The target was an ArsR-family DNA-binding transcriptional regulator from Actinomycetes.

Target sequence: MSDGVFAALANPTRRAVLTLLQRNGPMAVGDIAAALDVVGPTLSGHLKVLRAADLVDTRRQGTTIRYVTKMSVLEGAIAELMENMRLGARNGEVSDGDD

Starting antibody Fv, numbered sequentially along each chain: VH: QVQLQESGPGLVKPSETLSLTCTVSGFSISDYGWHWVRQAPGKGLEWLGVIEEDGDTYYNTPFTSRLTISVDTSKNQFSLKLSSVTAADTAVYYCARLGENESLHWGQGTLVTVSS VL: EIVLTQSPDFQSVTPKEKVTITCRASQSIDKFLHWYQQKPDQSPKLLIKHASTLLSGIPSRFSGSGSGTDFTLTINSLEAEDAATYYCQQVLNYPFTFGQGTKLEIK

Predicted structure:
Amino acid sequence: MSDGVFAALANPTRRAVLTLLQRNGPMAVGDIAAALDVVGPTLSGHLKVLRAADLVDTRRQGTTIRYVTKMSVLEGAIAELMENMRLGARNGEVSDGDD
Amino acid sequence: QVQLQESGPGLVKPSETLSLTCTVSGFSISDYGWHWVRQAPGKGLEWLGVIEEDGDTYYNTPFTSRLTISVDTSKNQFSLKLSSVTAADTAVYYCARLGENESLHWGQGTLVTVSS
Amino acid sequence: EIVLTQSPDFQSVTPKEKVTITCRASQSIDKFLHWYQQKPDQSPKLLIKHASTLLSGIPSRFSGSGSGTDFTLTINSLEAEDAATYYCQQVLNYPFTFGQGTKLEIK
Repeated sequence: MSDGVFAALANPTRRAVLTLLQRNGPMAVGDIAAALDVVGPTLSGHLKVLRAADLVDTRRQGTTIRYVTKMSVLEGAIAELMENMRLGARNGEVSDGDD
Repeated sequence: QVQLQESGPGLVKPSETLSLTCTVSGFSISDYGWHWVRQAPGKGLEWLGVIEEDGDTYYNTPFTSRLTISVDTSKNQFSLKLSSVTAADTAVYYCARLGENESLHWGQGTLVTVSS
Repeated sequence: EIVLTQSPDFQSVTPKEKVTITCRASQSIDKFLHWYQQKPDQSPKLLIKHASTLLSGIPSRFSGSGSGTDFTLTINSLEAEDAATYYCQQVLNYPFTFGQGTKLEIK
């Protein structure tokens, strides 16, 4: 169910986390916090929400935990939304672009 | 411009409740976490606690039984209540916005003296 | 609770000299450390956030370094206006904690 994904995306800081990780690759929490200018408790709360929505995961690199995006989850949620809108349009209206 | 202004009595009797209010201008109080910090005369800075945007509060361990931080959104204010005060609670009390972006702001500070 | 220990407690310094203040955390705090300057009868002023990021408007003679447990604030060429008390603060977890302070005076 993609409802959790869109709820997690409703916050601009959480969107910035995803953008940062996509741009830079895996990052440790301290580097994310410094880049986004947030204190530890605030970032921890955001990462918890993102992880519950399966939009981020962790991987161990030596003794360091790094966060990574799960872009397939985001892409799947967007694709599902787009398909529902196209199916709604087809059921009630002539579509301008067939797929 | 963001401005934080502490207000409240400058003198409180032992065993009574210290009550301070911070008036915020320039931002909606609902958009940030708001902190209280104090500094006893000649001493260092001591973090007291925070009320987060969602209303959750977190207090420093020595104060968990005596401290209440609350928000009045209609007045754009947040408040400190510290019960059962002693002379050890004499300090300059600062309200502050800590935490996001380049927008760390401290109030001017207000001295509260606990004395009979 | 994360304890921060600053060193030295006090330093008397000649203008234009380099000053180094250290802050040691009782456990790793990654880069979650801020540095403040406080002059008498004033509110604390943030200088450095996240161990090394200099705030806008702060003179470039100030710098911060470190990660984990050992952090340093450096003033490369001390000016008279830098006489103040300096505090480190950890912002990794509640309760936030401060170092005990380092007082700098001009000799």

Every structure and outcome here was predicted by a model, and none was measured in an experiment.

The first mutant combined VL F32N and VL H34F. VL F32 had rested against target V29, G30, A33, V39 and G40, while VL H34 only grazed target V39. Relative to the starting baseline, the pair was predicted to strongly disfavor complex formation. The mutant could not be placed reliably on the target. Losing a broad aromatic surface was a plausible cause, though the edits were not separated.

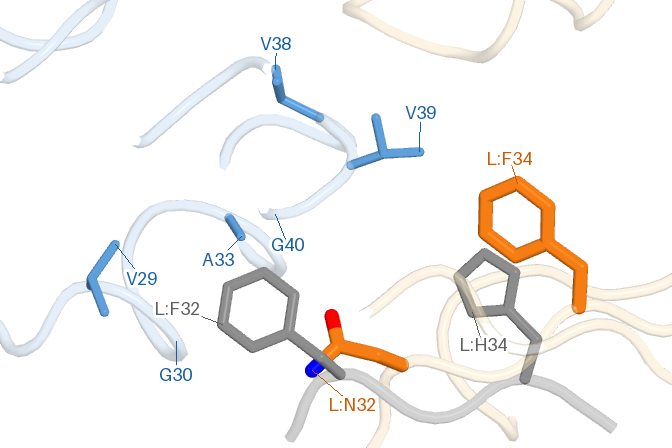
VL F32N and VL H34F near target V29, G30, A33 and V38 to G40, with old side chains gray, new ones orange and target residues blue. The close-ups each come from a single predicted structure, whose polar contacts are dashed; the text goes by what most predictions agree on, which may be fewer bonds.

VL K49N and VL N93V came next. VL K49, in the framework, had formed a salt bridge with target D37, and VL N93 had brushed target P41. Once these edits were introduced, the predicted interaction weakened greatly. No dependable pose emerged, perhaps because neutral asparagine could not replace the lysine's charge.

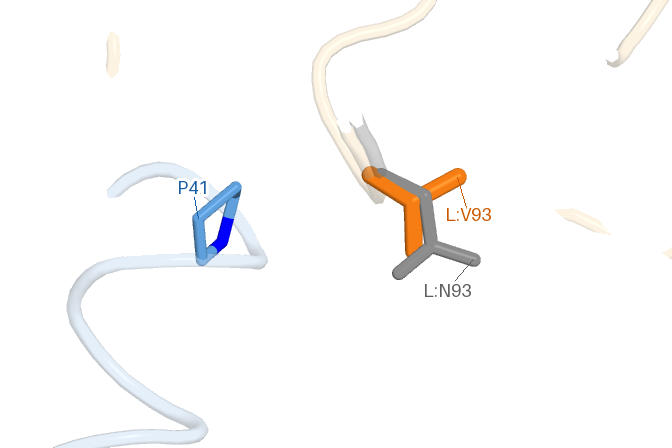
VL N93V beside target P41, with the mutant laid onto the baseline's pose.

VH E100N and VH N101G altered CDR-H3, where VH E100 had lain against target V38 and T42 and VH N101 had shared a backbone hydrogen bond with target D37. With these edits, the baseline was predicted to be outperformed, and both were carried forward. VH N100 took over the backbone bond, while VH G101 skimmed target D37. Removing a negative charge near that aspartate may have helped, as may glycine's flexibility.

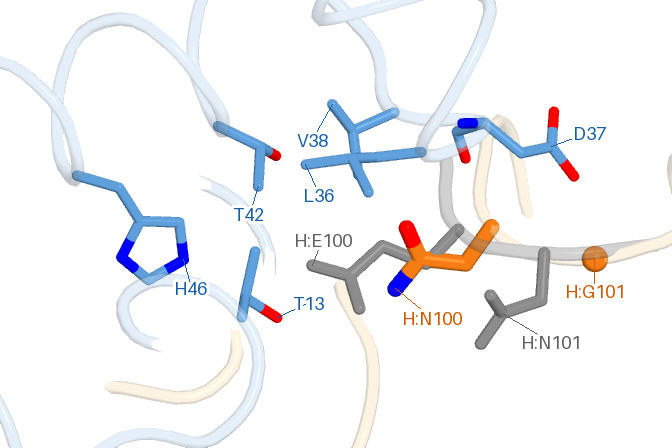
VH E100N and VH N101G among target T13, L36, D37, V38, T42 and H46.

VL V91L and VL Y94Q changed CDR-L3. VL V91 had touched target V39 and bonded backbone to backbone with target G40, and VL Y94 had leaned on target P41. After these edits, the binder was expected to hold the target far more loosely than the baseline did. The new residues kept those contacts, but VL F96 left target V39, and VL H50 moved its hydrogen bond from the target V38 backbone to target D37. Leucine may have crowded its neighbors, or glutamine may have suited proline less than a ring did.

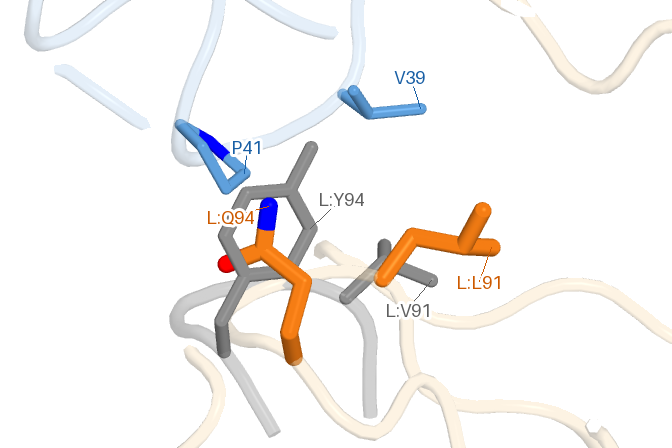
VL V91L and VL Y94Q with target V39 and P41.

Another mutant paired VL D30W with VL H50K. VL D30 had touched target G30 and hydrogen-bonded to its backbone, while VL H50 had met target A33, A34 and the V38 backbone. The predicted effect on binding was strongly unfavorable. With no trustworthy pose, tryptophan's bulk and lysine's charge beside the alanines both remained possible causes.

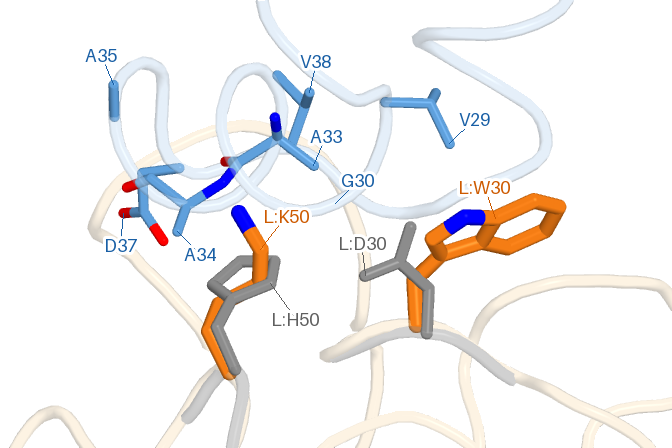
VL D30W and VL H50K laid onto the baseline's pose, near target G30, A33, A34, D37 and V38.

VL H50F was made alone, replacing the CDR-L2 histidine that sat on target A33 and A34 and bonded to the target V38 backbone. This edit was predicted to favor complex formation and joined the baseline. Phenylalanine gave up the hydrogen bond but covered target A33, A34, D37 and V38. The small alanines probably left a shallow nonpolar surface that suited the ring.

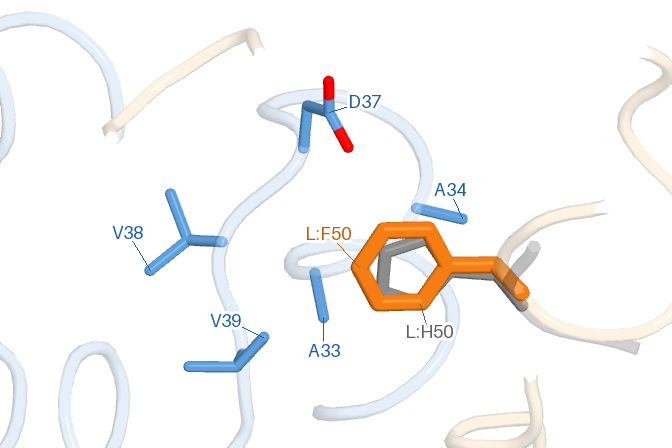
VL H50F with target A33, A34, D37, V38 and V39.

VH Y58D was coupled with VL V91D. VH Y58 had no lasting target contact, whereas VL V91 had engaged target V39 and the G40 backbone. Once the pair was introduced, the computed interaction weakened. VH D58 stayed off the target and VL D91 kept valine's contacts. VL K31 reached target G30, but VL F32 lost target V39 and VL F50 lost target V38. The contacts did not show which edit was responsible.

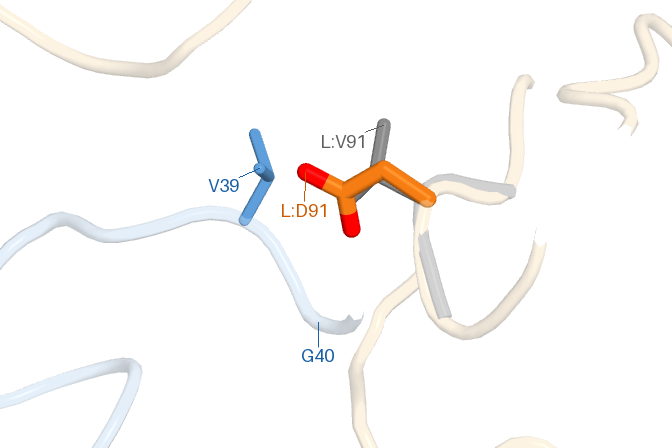
VL V91D beside target V39 and G40.

VL V91D was then tried with VL F96L. The valine had met target V39 and G40, and the phenylalanine target V39 and P41. With these edits, the baseline was predicted to remain the better binder. VL D91 preserved its position's contacts, but VL L96 and VL F32 both lost target V39. VL D30 lost its bond to target G30, and VL K49 its packing against target D37. New hydrogen bonds from VH E52, VH E53 and VH S103 to target T42, N11 and D37, respectively, apparently did not compensate.

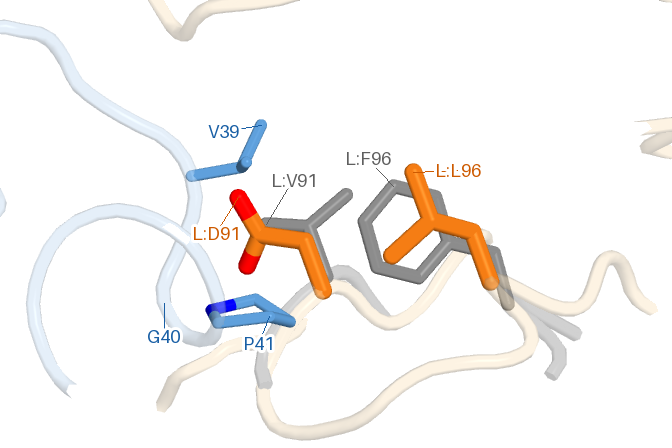
VL V91D and VL F96L with target V39, G40 and P41.

VH G101K and VL F96E replaced a glycine that, in this baseline, bonded to the target D37 backbone and a ring that covered target V39 and P41. Afterward, the modelled hold on the target was far looser than the baseline's. The pose was unresolved. A carboxylate would probably have been costly against valine and proline, and lysine may have restricted CDR-H3.

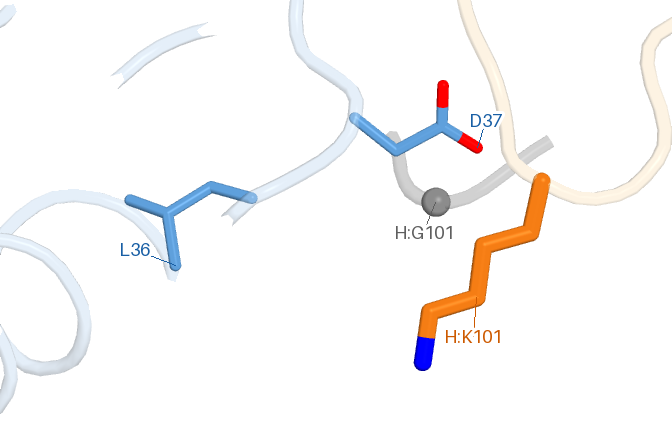
VH G101K near target L36 and D37.

VH E53S and VL N93T lay at the periphery, where VH E53 had no consistent partner and VL N93 only just reached target P41. The prediction was essentially no effect on binding, and the baseline was kept. Serine made no stable contact and threonine still only grazed the proline, suggesting that neither position contributed much.

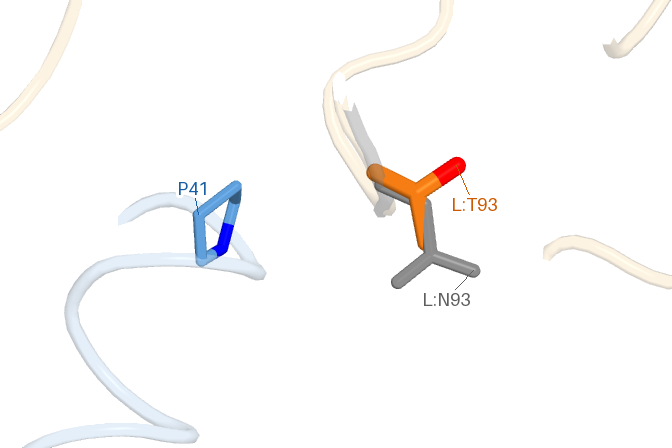
VL N93T beside target P41.

VH N100Y accompanied VL F50L. VH N100 had lightly touched target D37 and T42, and VL F50 had covered target A33, A34, D37 and V38. The pair was predicted to disfavor complex formation. Tyrosine hydrogen-bonded to target T13 and H46 and lay against target T13, V38 and T42. However, leucine lost target V38, and acidic VH E102 came close to target D37. That repulsion, or the missing ring, may have outweighed the added contacts.

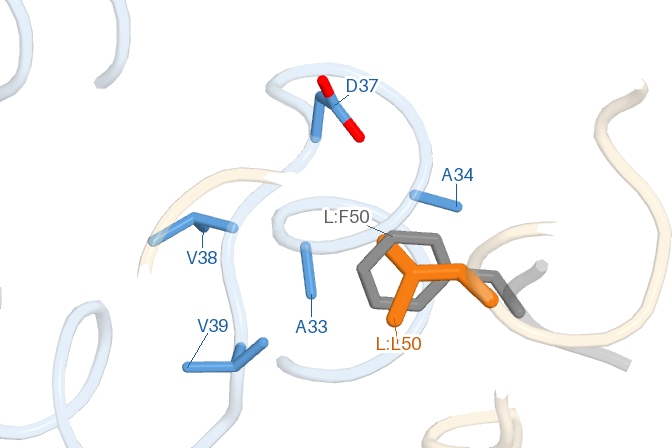
VL F50L with target A33, A34, D37, V38 and V39.

VL F50L was also combined with VH G101R, replacing that same ring and the glycine bonded to target D37. Once both were introduced, the predicted interaction weakened sharply. Leucine again missed target V38, while arginine lost the backbone bond and merely brushed target A16, L36 and D37. A long side chain may have fitted this loop poorly.

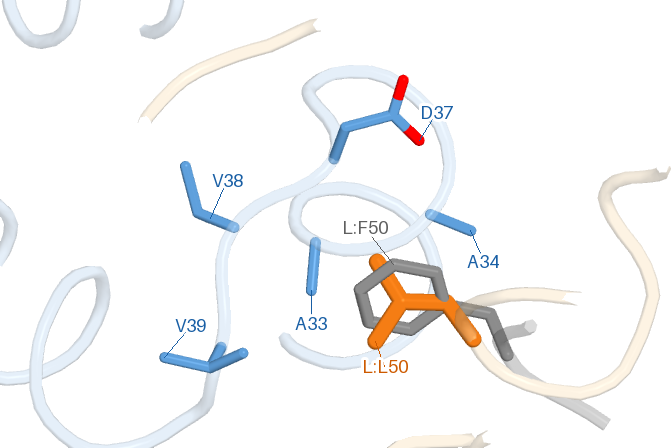
VL F50L near target A33, A34 and D37 to V39.

VH L98F was paired with VL V91D. VH L98 had skimmed target V39, and VL V91 had contacted target V39 and the G40 backbone. With these edits, the baseline was predicted to be outperformed, so both were adopted. Each position kept its contacts, while VL F32 lost target V39 and VL F50 lost target V38, so the contacts did not explain the gain. Since VL V91D had fared worse with other partners, VH F98 probably mattered, alone or in combination with it.

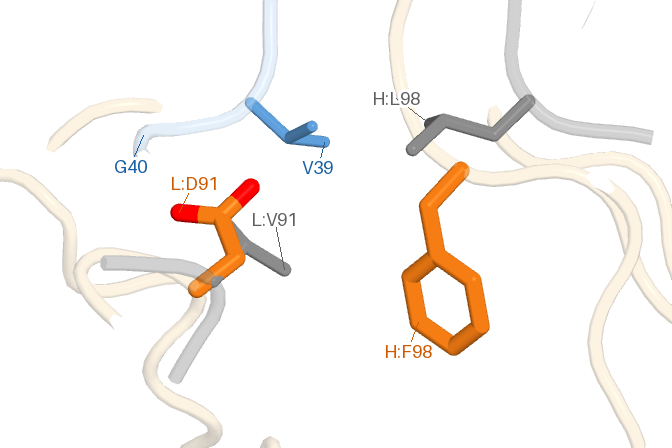
VL V91D and VH L98F with target V39 and G40.

VL K31Q and VL Y94L followed. VL K31 had touched target G30 and formed a salt bridge with target D31, and VL Y94 had rested on target P41. After these edits, the binder was expected to hold on far more loosely than the baseline. Glutamine hydrogen-bonded to target G30 and D31 and leucine still met target P41, but VH N100 lost its backbone bond to target D37. Neutral hydrogen bonds may have been a poor substitute for the charge pair, or leucine for the ring.

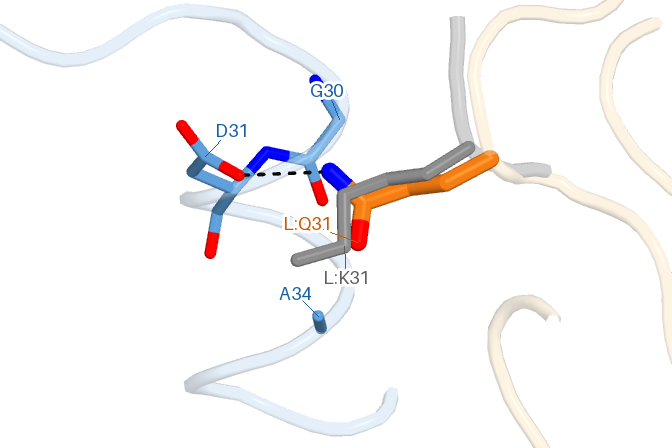
VL K31Q with target G30, D31 and A34.

VL F50D alone replaced the ring lying over target A33, A34 and D37. Its computed effect on binding was unfavorable. Aspartate retained only target A34. Target D37 gained hydrogen bonds from VH S103 but lost its salt bridge with VL K49 and its backbone bond with VH N100. The new acid probably both covered less surface and disturbed the neighboring charge pair.

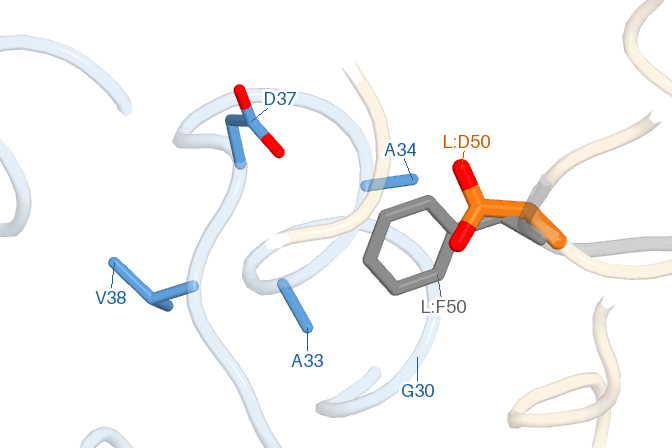
VL F50D with target G30, A33, A34, D37 and V38.

VL D30L and VL F50E exchanged the aspartate bonded to target G30 and the ring over target A33, A34 and D37. Together they were predicted to heavily disfavor complex formation. The binder took a different pose, with VL L30 against target G4, A52 and A53 and VL E50 in a salt bridge with target K48. The shift suggested that the original site no longer suited it.

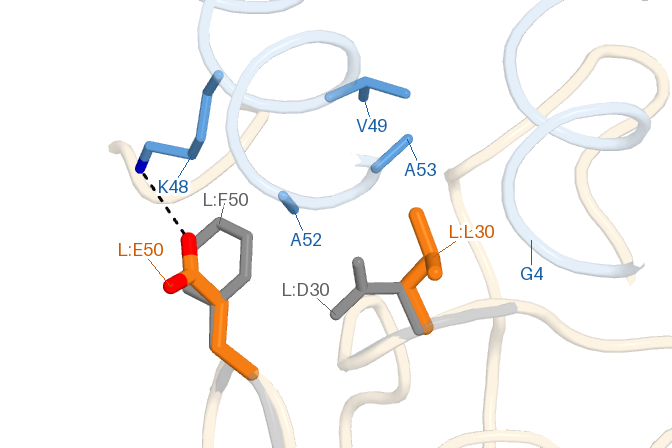
VL D30L and VL F50E near target G4, K48, V49, A52 and A53, with the baseline laid onto the new pose.

VH E102Y came with VL F50H. VH E102 had no persistent contact, while VL F50 had spanned target A33, A34 and D37. Once they were introduced, the predicted interaction persisted about unaltered, and the baseline stood. Tyrosine found no regular partner, and histidine touched target A34 and hydrogen-bonded to target D37. That bond may have offset the reduced packing, although an indirect contribution from tyrosine could not be excluded.

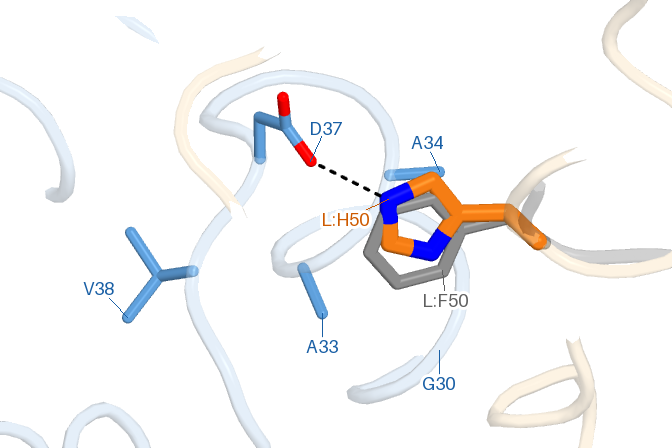
VL F50H with target G30, A33, A34, D37 and V38.

VH G101R and VL K49N both changed partners of target D37, which the glycine had held by a backbone hydrogen bond and the lysine by a salt bridge. After these edits, the modelled grip was looser than the baseline's. Arginine kept the backbone bond, but asparagine made no lasting contact. Target D37 lost its VH N100 bond and VL F50 packing, bonding instead to the backbones of VH S103 and the like-charged VH E102. VL D30 also lost its bond to target G30. Removing the salt bridge likely contributed to the decline.

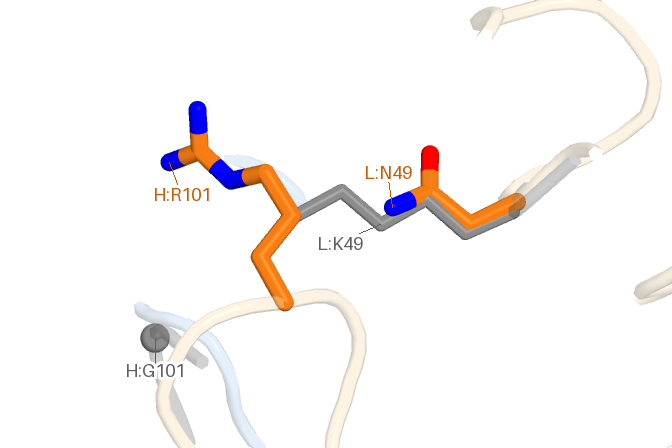
VH G101R and VL K49N, with the baseline laid onto the new pose and no target residue near enough to draw.

The best design overall carried VH L98F, VH E100N, VH N101G, VL H50F and VL V91D. It was predicted to bind far better than the start, with moderate confidence in its modelled interface.

Final sequence: VH: QVQLQESGPGLVKPSETLSLTCTVSGFSISDYGWHWVRQAPGKGLEWLGVIEEDGDTYYNTPFTSRLTISVDTSKNQFSLKLSSVTAADTAVYYCARFGNGESLHWGQGTLVTVSS VL: EIVLTQSPDFQSVTPKEKVTITCRASQSIDKFLHWYQQKPDQSPKLLIKFASTLLSGIPSRFSGSGSGTDFTLTINSLEAEDAATYYCQQDLNYPFTFGQGTKLEIK

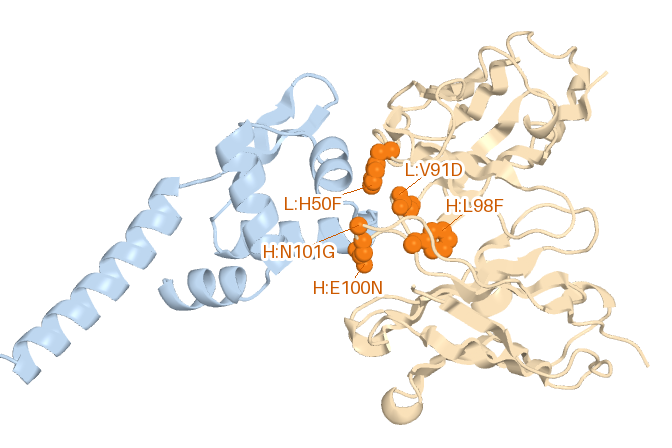
The whole final complex, with the target pale blue, the binder pale orange and side chains that differ from the start as orange spheres.

Overall, the predictions favored aromatic rings over the target's small and nonpolar residues: VL F32 on target V29, G30, A33 and G40, VL Y94 on target P41, and VL F96 on target V39 and P41. The clearest evidence was for VL F50, over target A33, A34 and D37, which beat histidine and aspartate in single edits, although histidine matched it alongside VH E102Y. The other preferences rested on paired edits and were less certain.

Among polar contacts, the predictions favored positive VL K31 and VL K49 opposite target D31 and D37, and VL D30 bonding to the target G30 backbone. Compact VH N100 and VH G101 offered their backbones to target D37. VL position 91 kept its backbone bond to target G40 with every side chain tried, but aspartate there was favored only together with VH F98. The changes to avoid were removing the interface rings, neutralizing the lysines, placing acids at VL 50 or VL 96, and putting bulky residues at VL 30 or long basic ones at VH 101.